# Designing a Minibinder for a 2Fe-2S Ferredoxin

The target is a 2Fe-2S type ferredoxin from Cytophagales.

Target sequence: MPKITIKNLNNQEVDLYDPNKSVLQHLGEAYIDWMQACGGKGRCTTCAMVVHNGTQYLNVLTAAEEKFKNLGRLNSNQRLACQCVASGDIVISTPEKYQLPHVNYSDN

Starting binder sequence: SSEEDDDEEEVLEEILRFLKTLARIDFDKEEIKELIEYVKKLEERADPEFQGMLRILIRVLKAGDIEGVKRILRHFIDYLESLLAERREEQ

Predicted complex (target, then binder):
Amino acid sequence: MPKITIKNLNNQEVDLYDPNKSVLQHLGEAYIDWMQACGGKGRCTTCAMVVHNGTQYLNVLTAAEEKFKNLGRLNSNQRLACQCVASGDIVISTPEKYQLPHVNYSDN
Amino acid sequence: SSEEDDDEEEVLEEILRFLKTLARIDFDKEEIKELIEYVKKLEERADPEFQGMLRILIRVLKAGDIEGVKRILRHFIDYLESLLAERREEQ
Repeated sequence: MPKITIKNLNNQEVDLYDPNKSVLQHLGEAYIDWMQACGGKGRCTTCAMVVHNGTQYLNVLTAAEEKFKNLGRLNSNQRLACQCVASGDIVISTPEKYQLPHVNYSDN
Repeated sequence: SSEEDDDEEEVLEEILRFLKTLARIDFDKEEIKELIEYVKKLEERADPEFQGMLRILIRVLKAGDIEGVKRILRHFIDYLESLLAERREEQ
């Protein structure tokens, strides 16, 4: 079963059990608090994740991601968790900018 | 939309005004309980698309991290302002 590893949450693992659900949906169902000002609608960048490994398992950039990348609001090493479906193991982290104050993140 | 269509637009503008006020003022831990209750009332009236940010705000307020509250408010304000600009066809 493919897994999400969240590097800056002490390498916590989340199972990717549904190939039709987004990374953000899997995080939410595993009770991982993740910033999402627009509620996962692709209308903001706050659900961004840094992808350290497994980019080849993610769908191509969506129109929403292309838009924010063109505006300079989504970095080249980032994807929007609400826009991504993963078919294999990925390693991600919460960008510092979008870290939630009540969550205890690890250094790495 | 017009001001006579005041269901969704009015709630969105109320949320934005509240967040901007909260970002500007000094508030303390004793005020947090009242803030949470107000945000819960906003959540009840808000469209589903705004309920996620309001729930996050409630969780952050419950943790008592005033600096953290102010930090996340900027992200919510930025989103709501862009949404209002888009609805006014000025984007």

All structures and outcomes described here are computed predictions, and binding has not been measured.

## Polar contacts and neighboring packing

Trial 1 makes two edits to the binder, R59Y in helix 3 and D65N in the following loop. Predicted binding is greatly reduced. In the starting design, R59 forms a salt bridge with the target's D33, and D65 lightly contacts the target's P101. The variant has no reliably modelled position on the target. Tyrosine cannot replace arginine's positive charge, which is a plausible cause, but the effects of the two edits cannot be separated. The starting design remains the parent sequence, the best so far and the basis for the next trial.

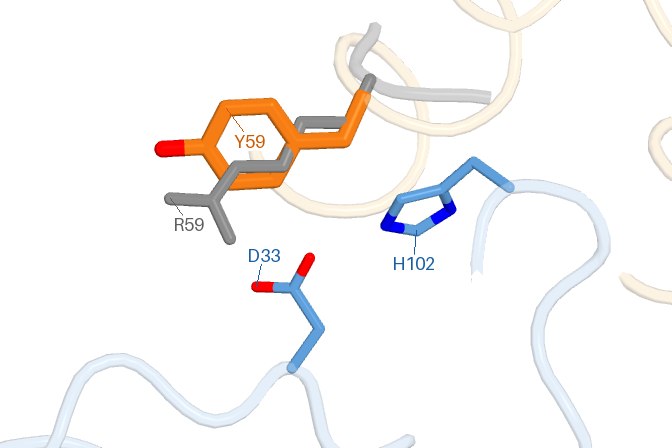
R59Y is shown with target residues D33 and H102, with the old side chain in gray, the new one in orange and the target's residues in blue. The close-ups each come from a single predicted structure, whose polar contacts are dashed; the text counts only contacts that most of the models share.

Trial 2 introduces S82E in helix 4, and predicted affinity increases. Serine has no consistent partner on the target, whereas glutamate forms a salt bridge with the target's R73. The longer, negatively charged side chain appears to reach a positive group that serine leaves unused. S82E becomes part of the parent sequence.

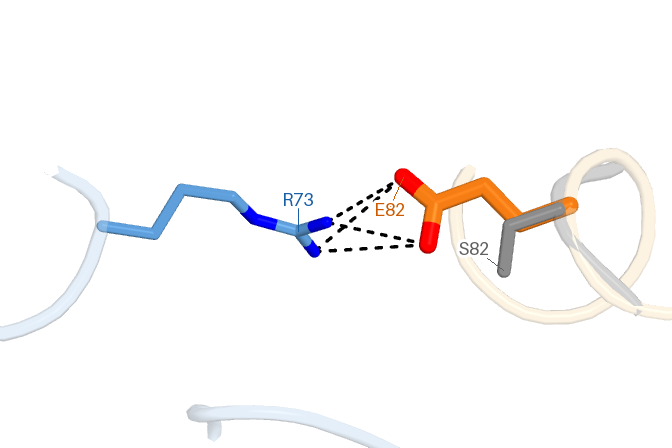
S82E is shown with the target's R73.

Trial 3 combines I56V in helix 3 with E82M. The pair is strongly disfavored by the calculation. In the parent sequence, I56 packs against the target's M35 and E82 pairs with the target's R73, but the variant cannot be placed with confidence. Valine shortens a hydrophobic side chain by one carbon, and methionine removes the charge needed for the salt bridge. Both losses may contribute, and neither edit is kept.

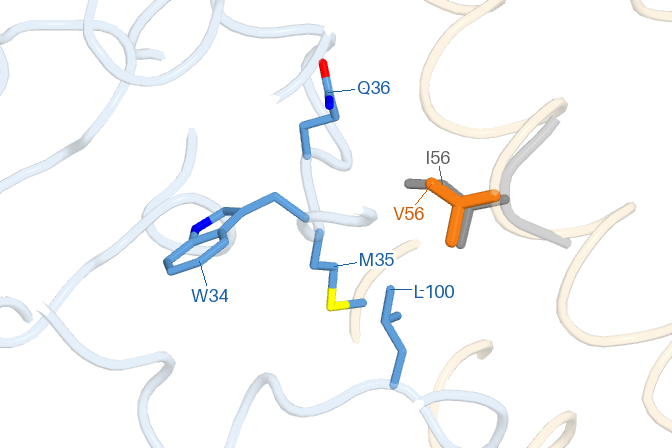
I56V is shown with target residues W34, M35, Q36 and L100.

Trial 4, S2N, leaves predicted binding essentially unchanged. This position lies at the beginning of helix 1, where neither serine nor asparagine holds a contact with the target. Exchanging two small polar residues outside the interface would be expected to matter little. The parent sequence retains serine.

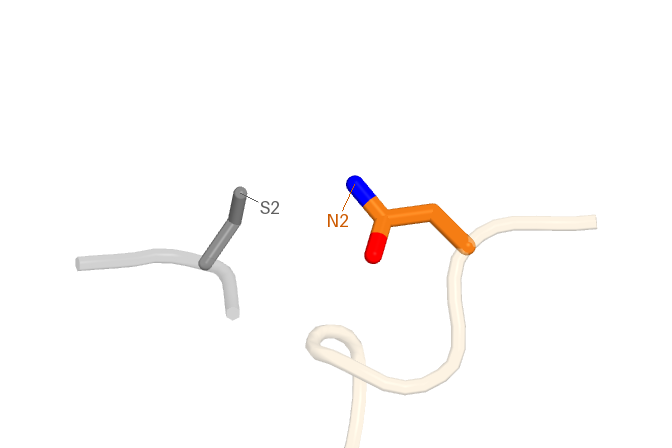
S2N is shown with the old binder laid onto the new pose and no target residue near enough to draw.

## Around the target's P101 and H102

In trial 5, helix 4 receives G68A and E82W, and predicted affinity decreases. A68 packs against the target's P101, which glycine only grazes. That proline also gains packing from the binder's A63 while losing it from the binder's I72. Meanwhile, W82 lies against the target's R43, and the salt bridge to the target's R73 is gone. The new packing seems not to repay what is lost, although the cost cannot be assigned to one edit. Both are discarded.

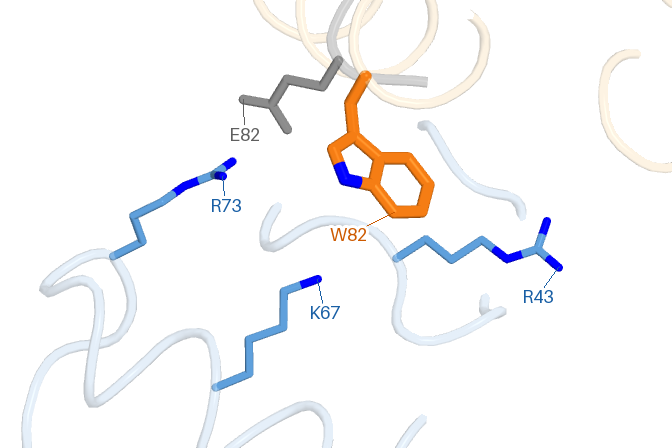
E82W is shown with target residues R43, K67 and R73.

Trial 6 pairs V60R in helix 3 with Y79Q in helix 4. Predicted affinity decreases sharply. Before the edits, V60 rests against the target's P101, and Y79 covers the target's A37, C38 and R43. Afterward, no dependable arrangement of the complex emerges. Arginine puts a long, charged side chain into a small nonpolar contact, and glutamine gives up a broad aromatic surface. Either could disrupt the fit, and the parent sequence stands.

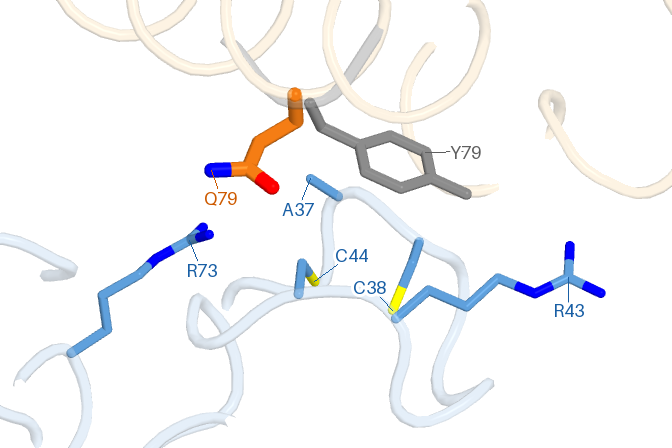
Y79Q is shown with target residues A37, C38, R43, C44 and R73, with the variant laid onto the earlier design's pose.

Trial 7 makes the single edit A63G near the end of helix 3. It is favored by the calculation. Alanine packs against the target's H102, while glycine only brushes it, and elsewhere the binder's R87 comes close to the target's R43, another positive charge. These contacts do not explain the gain. Glycine may let the helix end adjust more freely, but that is conjecture. A63G joins S82E in the parent sequence.

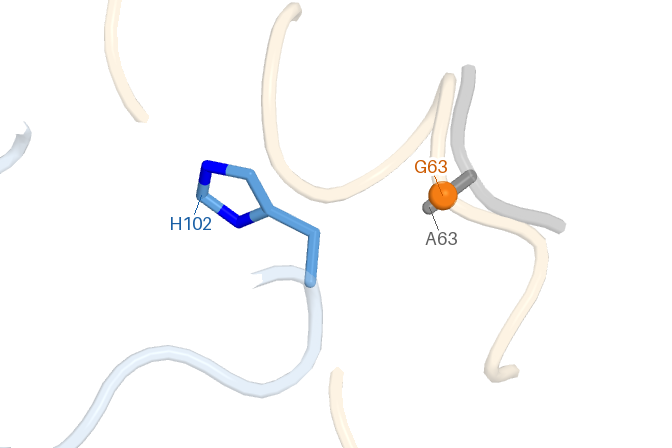
A63G is shown with the target's H102.

With D65A in the loop and V69R in helix 4, trial 8 greatly reduces predicted binding. In the current parent sequence, D65 packs against the target's P101, and alanine keeps only a marginal contact. Position 69 just reaches the same proline as either valine or arginine. The binder's H75 also stops packing against the target's K97. Weaker loop packing or a poorly accommodated arginine could be responsible, and neither edit is carried forward.

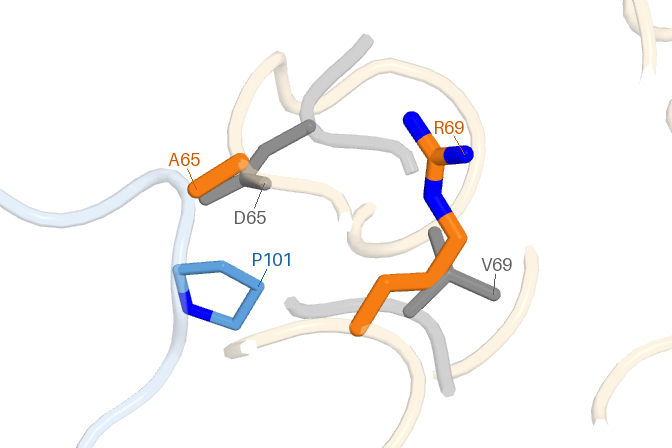
D65A and V69R are shown with the target's P101.

Trial 9 places L19M in helix 1, with no appreciable change in predicted affinity. Neither residue engages the target consistently. Methionine is hydrophobic and close to leucine in size, so it probably fills much the same role within the binder. Leucine stays.

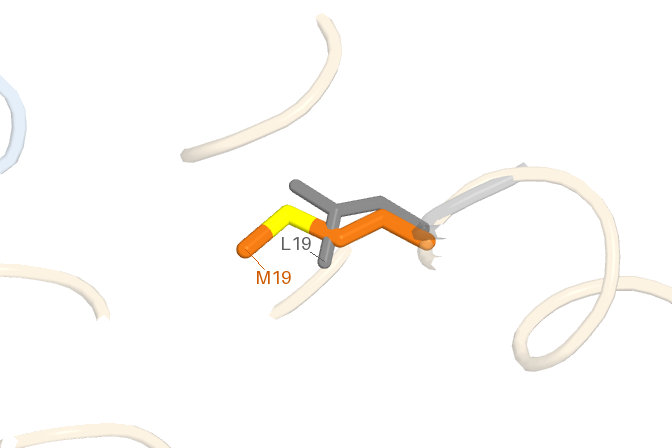
L19M is shown with no target residue close enough to draw.

## The target's R43 and the adjoining surface

Trial 10 tests R87L in helix 4. Predicted binding is about the same. The edit removes a positive charge from the vicinity of the target's R43, and leucine makes no lasting contact in its place. Like charges repel, but this pair apparently costs little, perhaps because flexible surface side chains can move apart and be screened by water. The edit is not adopted.

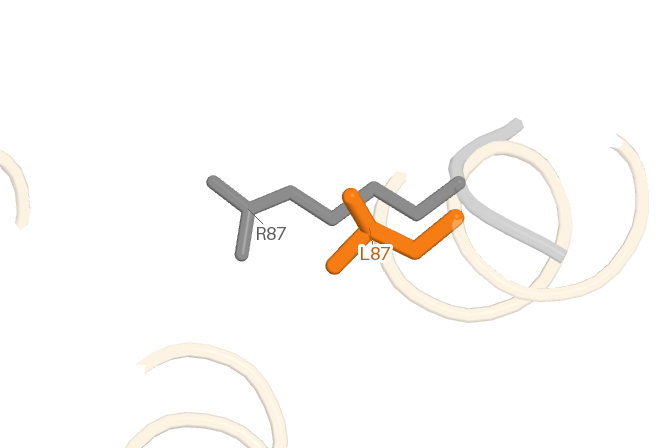
R87L is shown without target residues, as none is near enough to draw.

Trial 11 brings together V60L in helix 3 and L83Q in helix 4, and the calculation strongly disfavors them. In the parent sequence, V60 packs against the target's P101, and L83 grazes the target's R43. The variant's placement is too uncertain for its contacts to be read. Leucine may be too bulky beside the proline, or glutamine may weaken nonpolar packing along helix 4. As in trial 6, a second edit prevents a firm conclusion about position 60. Both edits are dropped.

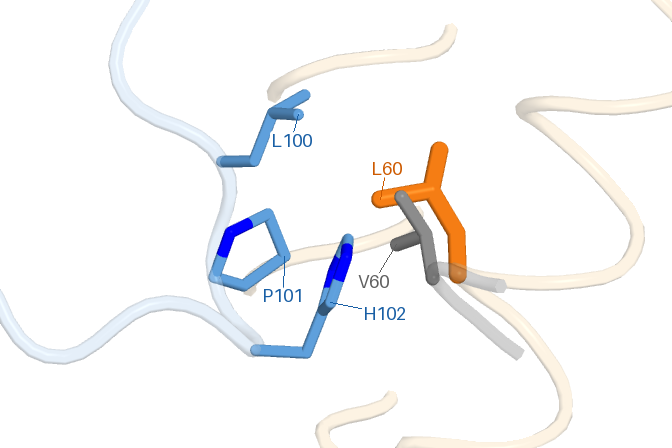
V60L is shown with target residues L100, P101 and H102.

Trial 12 introduces E49W in helix 3, giving a large decrease in predicted affinity. E49 forms a salt bridge with the target's R43, whereas tryptophan packs against the target's K41. The binder's I56 also loses its packing against the target's M35 and Q36, and the binder's R87 no longer sits near the target's R43. A bulky neutral ring appears to be a poor substitute for an acid beside two basic residues, and it may shift helix 3 as well. Glutamate is retained.

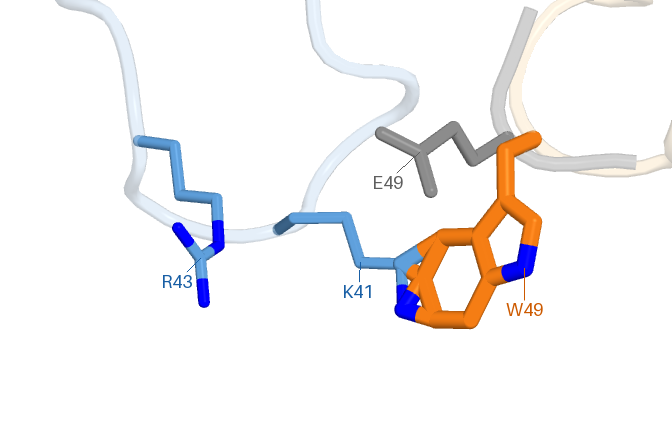
E49W is shown with target residues K41 and R43.

## From the target's M35 to the interface rim

Trial 13, F76Y in helix 4, is neither favored nor disfavored by the calculation. Both rings pack against the target's M35 and A37, which suggests that the aromatic surface does the work and the added hydroxyl is simply tolerated. The binder's I56 exchanges its packing against the target's M35 and Q36 for packing against the target's L100, with no evident net cost. The parent sequence keeps phenylalanine.

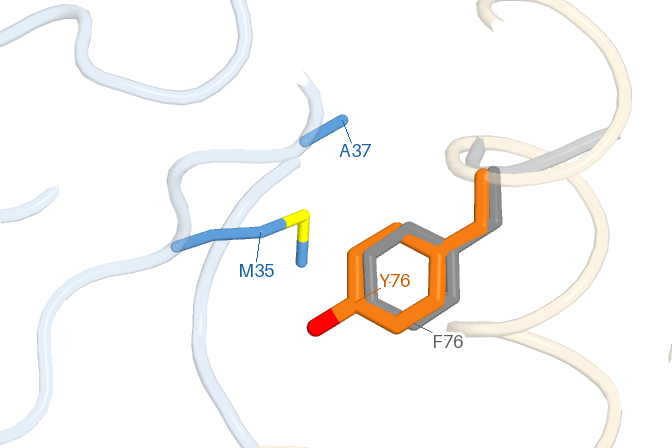
F76Y is shown with target residues M35 and A37.

In trial 14, K40R in helix 2 leaves predicted affinity roughly where it is. Neither side chain has a stable contact with the target. The edit also preserves the positive charge, so the target presumably encounters much the same binder. Lysine remains.

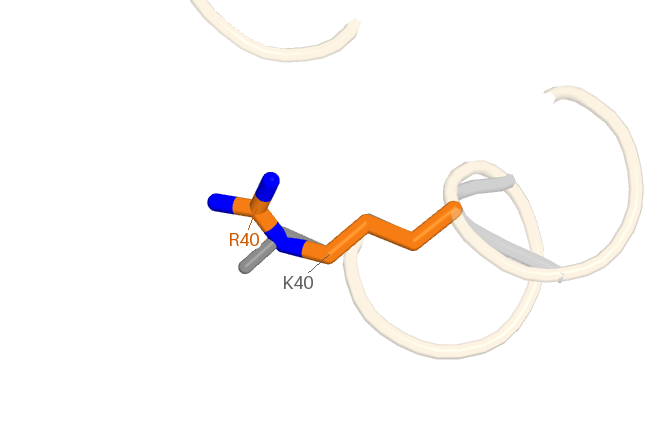
K40R is shown with no target residue within drawing range.

Trial 15 returns to helix 3 with E49D, and predicted binding is effectively unchanged. Glutamate's salt bridge with the target's R43 gives way to one between aspartate and the target's K41. Set beside E49W, this suggests that a negative charge here matters more than which basic residue it pairs with. The edit is not carried forward.

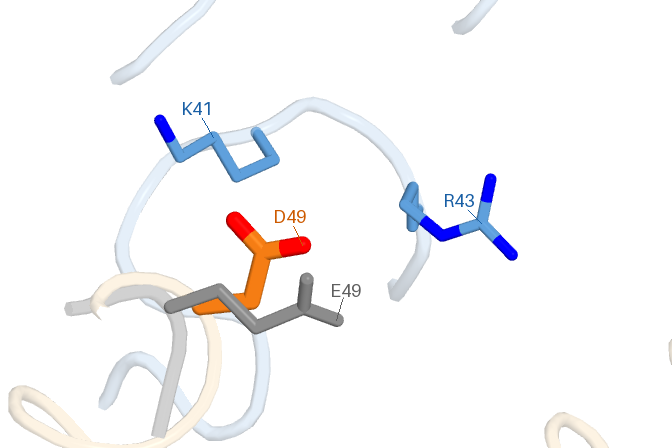
E49D is shown with target residues K41 and R43.

Trial 16 makes the edit V69L in helix 4. Predicted affinity holds about level. Like valine, leucine only skims the target's P101. The binder's I56 gains packing against the target's L100, while the binder's H75 loses packing against the target's K97. Because that loss is tolerated here, it is unlikely to explain the large drop in trial 8 by itself. The parent sequence is left as it is.

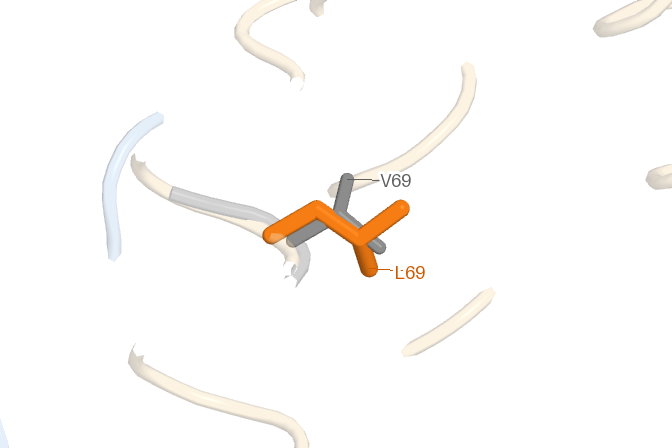
V69L is shown with no target residue near enough to be included.

Trial 17 combines G52A in helix 3 with V69I in helix 4. Predicted binding is improved. G52 has no regular contact with the target, whereas A52 lightly touches the target's Q36 and G39. I69 keeps valine's faint contact with the target's P101. The binder's R87 is no longer close to the target's R43, although trial 10 suggests that this matters little. Alanine may help by filling a small gap and stabilizing the helix, but neither edit is tested alone, so the gain belongs to the pair. Both are kept.

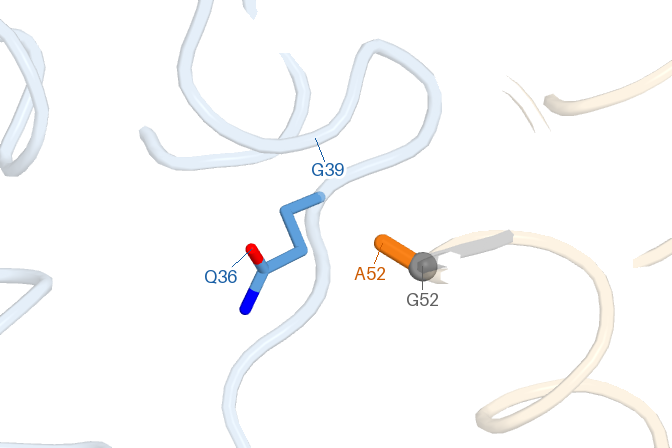
G52A is shown with target residues Q36 and G39.

## The interface as a whole

The best design overall carries G52A, A63G, V69I and S82E, and its predicted binding is greatly improved over that of the starting design. Its interface is modelled with confidence.

Final binder sequence: SSEEDDDEEEVLEEILRFLKTLARIDFDKEEIKELIEYVKKLEERADPEFQAMLRILIRVLKGGDIEGIKRILRHFIDYLEELLAERREEQ

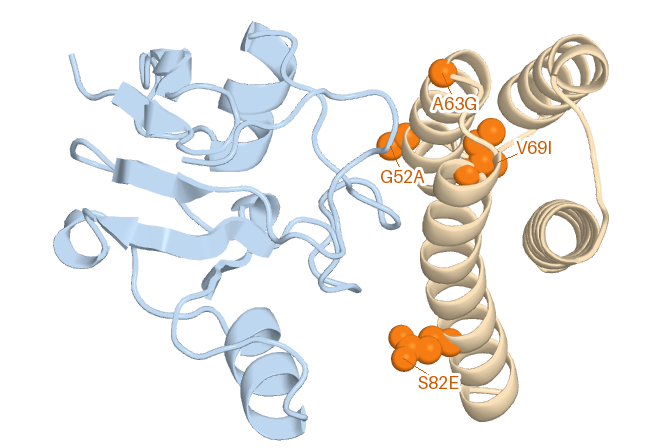
The final complex is shown with the target in pale blue, the binder in pale orange and the side chains that differ from the start as orange spheres.

The predictions favor a binder that lays nonpolar and aromatic side chains from helices 3 and 4 across the target's loops. The binder's I56, I72, H75 and F76 gather around the target's M35, while the binder's M53, F76 and Y79 cover the target's A37. Y79 extends to the target's C38, R43 and C44, and position 76 accepts either phenylalanine or tyrosine. The target's P101 is held by the binder's V60, D65 and I72.

Around this center, the predictions favor complementary polar groups. The binder's R59 pairs with the target's D33, and the binder's E82 with the target's R73. The binder's R71 and H75 form hydrogen bonds to the target's backbone at K97, with R71 also reaching it at Q99. Binder position 49 suits either acidic residue, and position 63 favors glycine over alanine. Alanine at 52 is favored together with isoleucine at 69, where valine and leucine are also tolerated.

The calculation argues against tryptophan at binder position 49. It also disfavors variants that remove the charge at 59, 65 or 82, shorten I56, enlarge V60, put glutamine at 79 or 83, or put arginine at 69. Those edits are seen only in pairs, so each is a reason for caution rather than an established individual cost.